The target was the ribosomal silencing factor RsfS, from the Terrabacteria group.

Target sequence: MKLLKTIVSAIDDGKAEDIKVLDMNNVSPLVDYMVLATGRSDRQVQALVTRVKKAVTENGFDIKHIEGNQMNLWVLVDCKDIIVHVFQEDERVKYNLESLWADVPRLQVDDILE

Starting minibinder sequence: QSEEEEPPELIEEIQKVAPGNSKAQVIILEKLTELMGAGSEKKKIEILKKLLEEVEEVKKEEQ

Predicted complex (target, then binder):
């Protein structure tokens, strides 16, 4: 939970919209949690990604890699046990990625943060 | 029509097969990286179609 709180706190502090946290523990052998969030612009998406990178590394965790295009429409931050997706709204709606896990338990952001 | 091959529709078809199948979930997670690296919408749709085929195959093998 320390890594998850670190990530979600960074995203919430960056004023991301529509934060979703999926409990993947009973679904995937590869990841414990998946975090989805929306940035309002290419600049906010970049800022959110930078906040996550800084918070994760400063708390002693590793980032495996980061994928995304130059326009910051959709950026994936692979924190090993947790995968973070930061989208602009249109891209999030277009792919509707969270529907892949519609039946997966959600955690409440307020519970994660305290 | 080719409308049924839009990314949201392909994602929904994958969602129908994938839940409860850990092999399918591994395939999905690996394909997400490939999807993120695709340079065009047509390539992304192609990746999603292949993903659907692979998860359907894994589902059949569990019979």
């Amino acid at each position: 939970m320390k890594l998850l709180k670190t990530i979600v706190s960074a995203i919430d502090d960056g004023k991301a919209e529509d934060i979703k946290v999926l409990d993947m523990n009973n679904v995937s052998p590869l990841v414990d949690y998946m975090v989805l969030a929306t940035g309002r612009s290419d600049r906010q998406v970049q800022a959110l990604v930078t906040r996550v990178k800084k918070a994760v590394t400063e708390n002693g965790f590793d980032i495996k890699h980061i994928e995304g295009n130059q326009m910051n429409l959709w950026v994936l931050v692979d924190c090993k046990d947790i995968i973070v997706h930061v989208f602009q709204e249109d891209e999030r709606v277009k792919y509707n990625l969270e529907s892949l896990w519609a039946d997966v338990p959600r955690l409440q952001v307020d519970d994660i943060l305290e | 029509q080719s409308e049924e091959e839009e990314p949201p529709e392909l994602i929904e078809e994958i969602q129908k097969v994938a839940p409860g199948n850990s092999k399918a979930q591994v395939i999905i997670l690996e394909k997400l990286t490939e999807l993120m690296g695709a340079g065009s919408e047509k390539k992304k749709i192609e990746i999603l179609k292949k993903l659907l085929e692979e998860v359907e195959e894994v589902k059949k093998e569990e019979q």

Nothing was measured at the bench: the structures and all effects on binding were computational predictions.

The first design carried M36A, in the binder's second helix, and it scored above the starting sequence. The methionine had lain against target E67, W74, V75 and L76, whereas alanine reached only E67 and W74. Elsewhere, binder L32 met target H85, binder L48 met target Y95, and the backbone of binder A38 hydrogen-bonded to target N69. The long side chain had probably kept the helix from settling against the target's strands. A36 was kept.

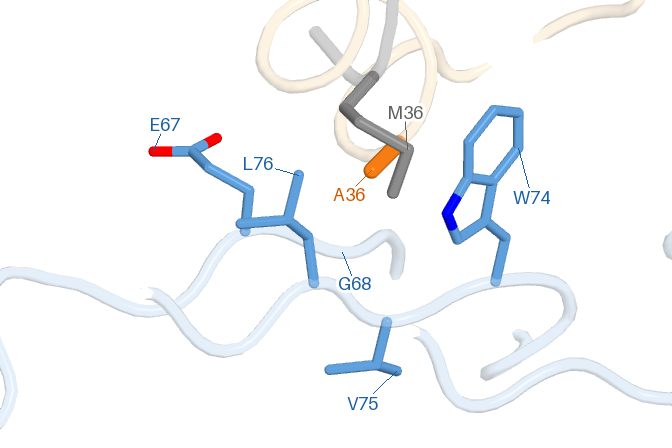
M36A beside target E67, G68, W74, V75 and L76, with the old side chain in gray, the new one in orange and target residues in blue. Only one of the repeated predictions is pictured each time, with dashes for its possible hydrogen bonds; only those that persist from model to model count as bonds in the text.

With Q15G and L48R added, the modelled interface deteriorated sharply. Binder Q15, in the first helix, had rested on target S99 and L100, and binder L48, in the third, on target Y95; now the binder could not be placed reliably. Glycine may have loosened its helix, or arginine may have brought a charge into a hydrophobic spot. Both were dropped.

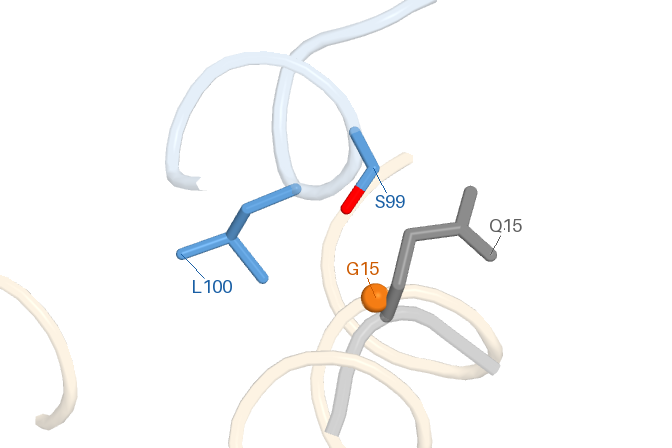
Q15G next to target S99 and L100.

Q15E with S22K scored above the best design so far, and both were carried forward. Glutamate lay on target S99 and L100 just as glutamine had. Binder position 22 stayed at the rim, grazing target N26 and V27 instead of P29. Binder L32 lost target W74 and the hydrogen bond to target N69 disappeared, so the contacts did not account for the gain.

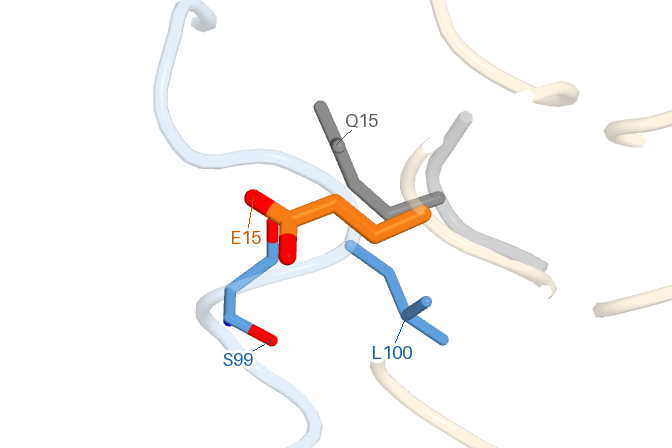
Q15E alongside target S99 and L100.

G39D, in the loop between the binder's second and third helices, left the score essentially unchanged. Neither residue made lasting contact with the target, so the new carboxylate apparently had no partner there. Glycine stayed.

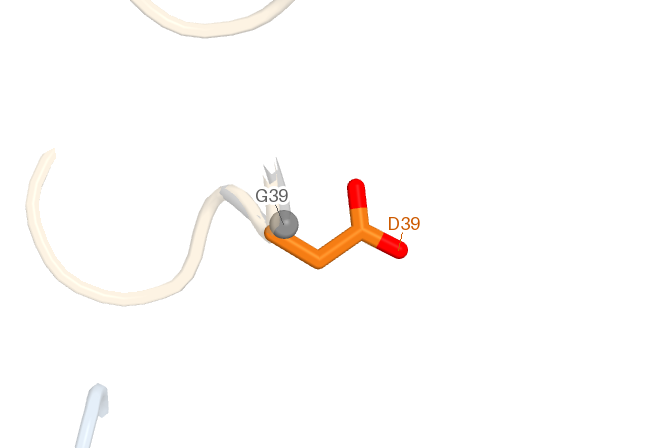
G39D, with no target residue near enough to draw.

The pair P7E and E62Q scored below the best design so far and was set aside. In the binder's first helix, P7 had touched target K94 and Y95; glutamate formed a salt bridge to K94 but let go of Y95. Binder I11 and I14 also came off target L100, perhaps costing more than the bridge repaid. Binder position 62 lay outside the interface throughout.

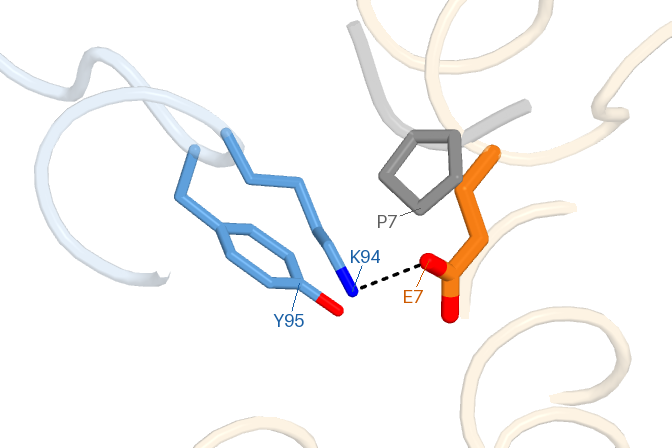
P7E near target K94 and Y95.

When P7E was combined with E15H and T33S, the modelled interface improved, and all three were retained. Binder E7 now both bridged to target K94 and hydrogen-bonded to target Y95. The histidine lay against target N96 and L100, with hydrogen bonds to S99 and the Y95 backbone; a ring that can pack as well as donate and accept such bonds plausibly suited this partly polar patch. Binder S33 kept the threonine's contact with target E67 but not H65. Binder I11 and I14 again left target L100, so the new polar contacts may have compensated, though no single mutation could take the credit.

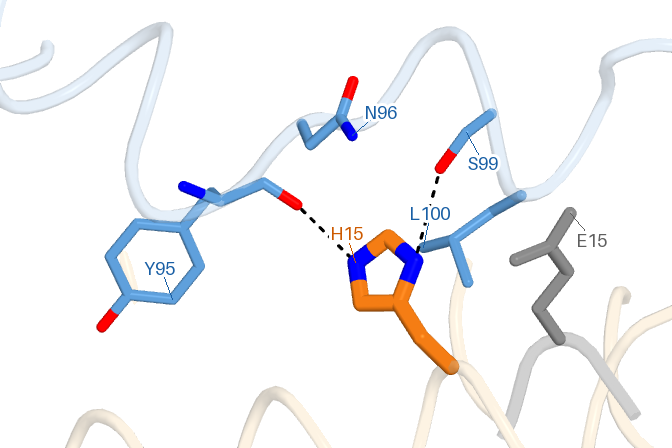
E15H among target Y95, N96, S99 and L100.

Next came V26L with I45V, which scored above the best design so far and replaced it. On the binder's second helix, V26 had touched target V27, while the longer leucine reached target S28, and binder L29 picked up target M24. Binder position 45 had no persistent target contact as either residue, making added packing by the second helix the likelier explanation.

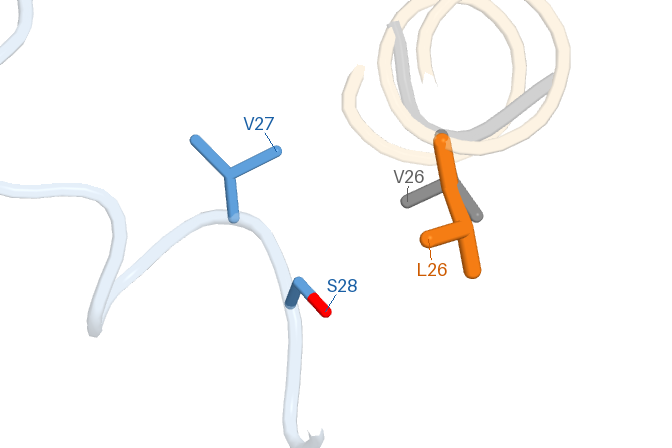
V26L beside target V27 and S28.

L26G and A38T together made the modelled interface deteriorate, and neither was kept. Glycine gave up the packing on target S28 and only brushed V27. In the binder's loop, T38 merely skimmed target N69, where A38 had made a backbone hydrogen bond. Either loss could have mattered, as could glycine's low helix propensity.

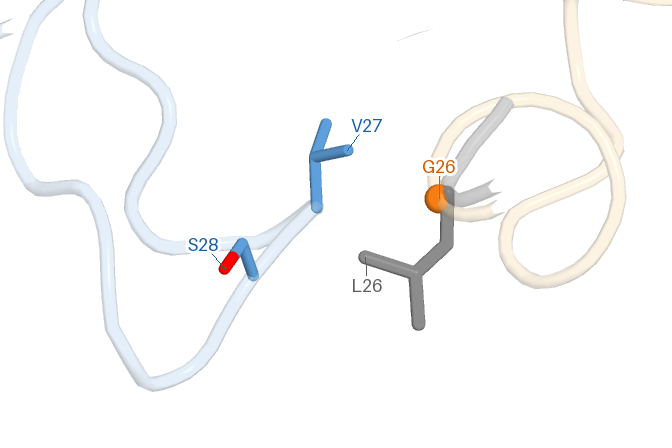
L26G with target V27 and S28.

The single mutation G39L scored far below the best design so far and was discarded. The glycine had sat at the edge of target N69, and with leucine no dependable binding pose emerged. Since aspartate had been tolerated here in an earlier background, simply having a side chain was unlikely to be the trouble. More probably the turn could accept a small polar residue but not a bulky hydrophobic one.

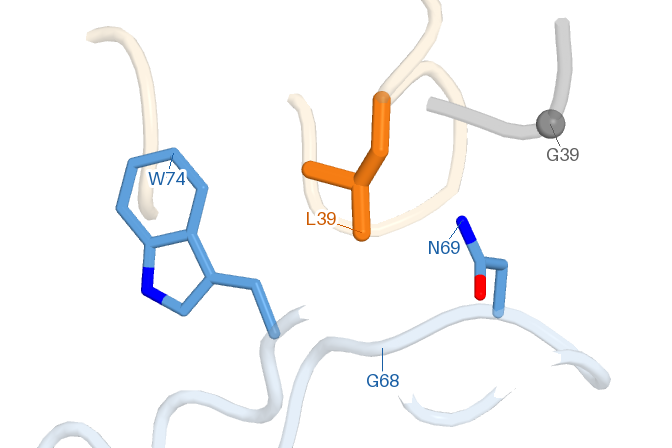
G39L laid onto the earlier design's pose, near target G68, N69 and W74.

A design with E7L, L26V and S33A scored below the best design so far and went no further. Binder L7 could make neither the salt bridge to target K94 nor the hydrogen bond to Y95, although binder E41 now paired with K94. Binder V26 fell back from target S28 to V27, and binder L29 lost target M24. Binder position 33 was marginal as either residue, which pointed to the other two mutations.

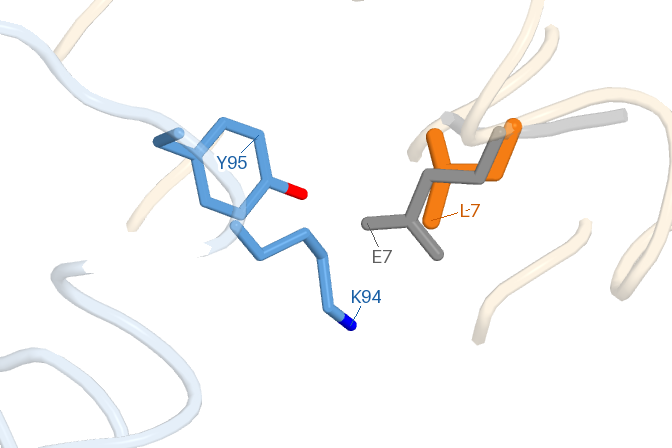
E7L next to target K94 and Y95.

On introducing I11A, L32A and E41L, the modelled interface deteriorated severely, and the set was rejected. Binder L32 had nestled among target W74, H85, L97 and W101, and binder I11 against target K94 and Y95, while binder E41 had hardly reached K94. The variant had no well-defined placement. Truncating two interface hydrophobes, especially the leucine, seemed the most likely cause.

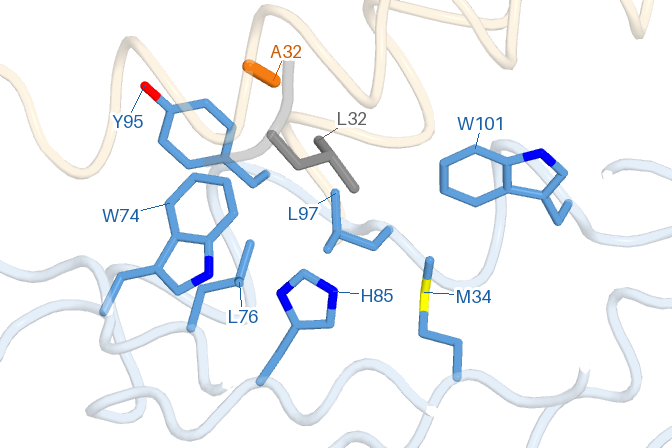
L32A superposed on the earlier design's pose, amid target M34, W74, L76, H85, Y95, L97 and W101.

L29M, L32H and L48V, made together, scored far below the best design so far and were not adopted. Binder L29 had fitted against target M24, V31 and W101, next to binder L32, whereas binder L48 had only grazed target Y95. No trustworthy pose remained from which to read new contacts. A polar histidine in the largely hydrophobic pocket around L32 was a reasonable suspect, but it was never tested alone.

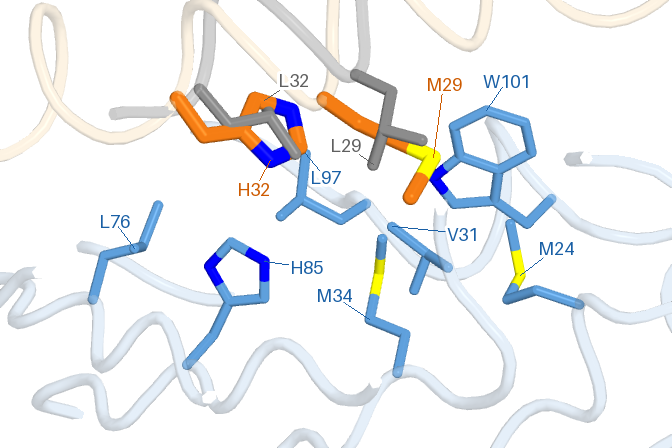
L32H and L29M with target M24, V31, M34, L76, H85, L97 and W101.

With I28V and L35I, both in the second helix, the modelled interface improved, and both went forward. Binder V28 kept target W101 but released L100, which binder P19 took up. Binder I35 touched target W74 and Y95 as the leucine had, and the backbone hydrogen bond to target N69 was lost. A subtly better fit against the aromatic rings was possible, but the contacts gave no clear reason.

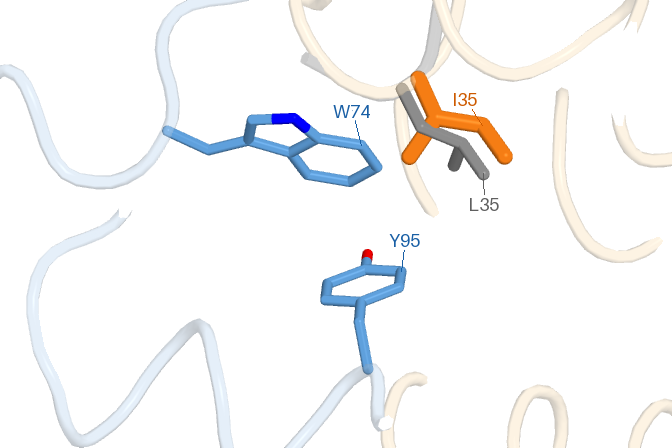
L35I against target W74 and Y95.

E3P plus E41V scored above the best design so far and became the new reference. Neither binder position, one near the N-terminus and the other in the third helix, held a stable target contact before or after. The only addition was packing of binder E7 against target Y95, so the benefit was presumably indirect, through the binder's own conformation or its reduced negative charge.

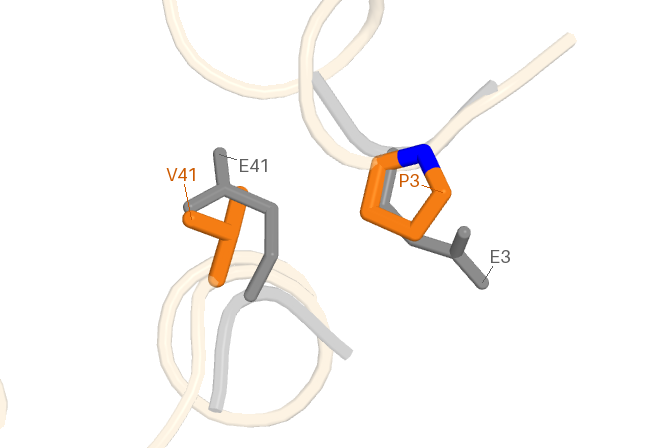
E3P and E41V, with no target residue close enough to show.

After E7P and A18R, the modelled interface deteriorated drastically, and both were abandoned. Proline removed the carboxylate that had engaged target K94 and Y95, and arginine replaced a binder loop alanine lying just within reach of target L100. The binder's position became uncertain. Earlier designs had docked with P7, so suspicion fell on the large, charged R18, or on a dependence on E7 that had developed since.

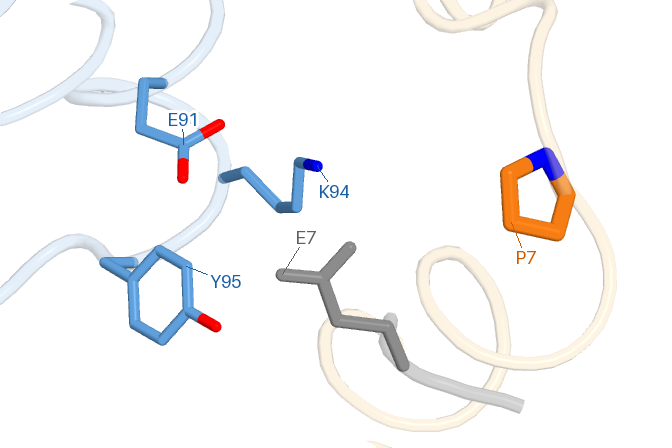
E7P overlaid on the earlier design's pose, with target E91, K94 and Y95.

The design bearing I11A and L29I scored below the best design so far, which stayed in place. Binder A11 retained target Y95 but lost K94. Binder I29 still touched target W101 but exchanged M24 and V31 for M34. Binder H15 lost its hydrogen bond to target S99, and binder Q25 its hold on target W101 and the L100 backbone. The shorter alanine or the β-branched isoleucine may have shifted the helices enough to disturb these neighbours.

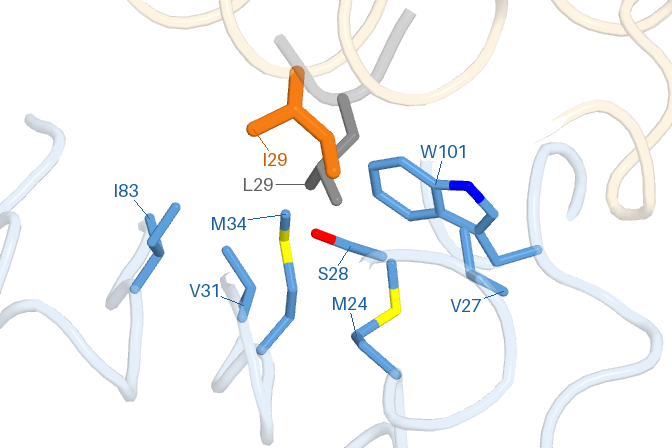
L29I among target M24, V27, S28, V31, M34, I83 and W101.

E7D, I11T and L26V in combination scored far below the best design so far and were left out. Aspartate preserved the salt bridge to target K94 and the hydrogen bond to Y95, but not the packing on that tyrosine. Binder T11 lost target K94, and binder V26 left target S28 for a glancing touch on V27. Binder Q25, L29 and S33 also parted from target D103, M24 and L76, respectively. Modest losses across both helices appeared to add up.

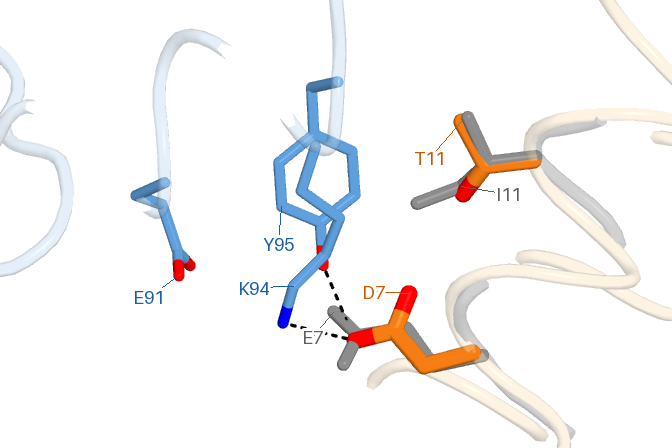
E7D and I11T near target E91, K94 and Y95.

With I14E and K44Q, the modelled interface deteriorated greatly, and neither was retained. Binder K44 had formed a salt bridge with target E91, which neutral glutamine could not reproduce. Binder I14 had scarcely touched target L100, but a charge there might have upset packing between the binder's own helices. No credible pose was found, and the two effects could not be separated.

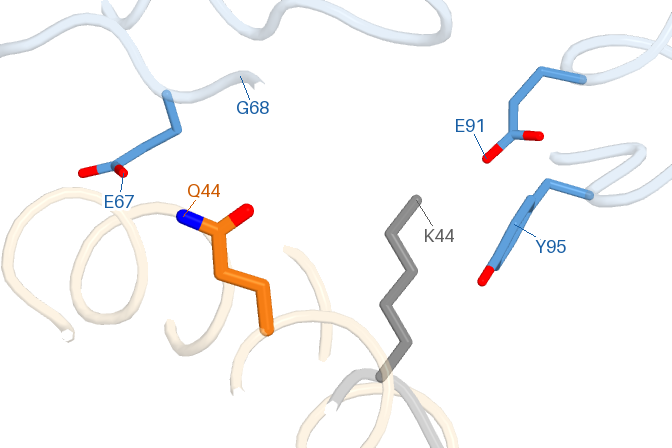
K44Q placed on the earlier design's pose, with target E67, G68, E91 and Y95.

The best design overall was therefore the one that added E3P and E41V. It also carried P7E, Q15H, S22K, V26L, I28V, T33S, L35I, M36A and I45V, scored far above the start, and had a confidently predicted interface.

Final sequence: QSPEEEEPELIEEIHKVAPGNKKAQLIVLEKLSEIAGAGSVKKKVEILKKLLEEVEEVKKEEQ

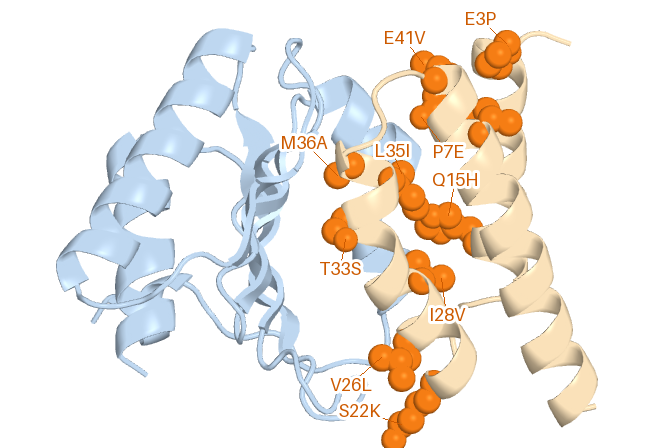
The whole final complex, with the target in pale blue, the binder in pale orange and side chains that differ from the start as orange spheres.

Taken together, the predictions favored a hydrophobic face on the binder's second helix: L32 among target W74, H85, L97 and W101, L29 against target M24, V31 and W101, and L26 reaching target S28. Binder V28 and I35 supplied branched side chains for the target's aromatic rings. Small residues suited the stretch facing the target's strands, with alanine preferred to methionine at binder position 36, the only gain traced to a single mutation, and serine accommodated at 33.

Around that core, the favored design had matched polar partners: binder E7 for target K94 and Y95, with binder I11 packed alongside; binder H15 for target S99 and the Y95 backbone; binder Q25 for target D103 and the L100 backbone; and binder K44 for target E91. The predictions argued directly against leucine at binder position 39. On the weaker evidence of combined mutations, they also argued against shortening binder I11, L26 or L32, putting histidine at 32 or glycine at 15, adding charge at 14, 18 or 48, and giving up the salt bridges at 7 and 44.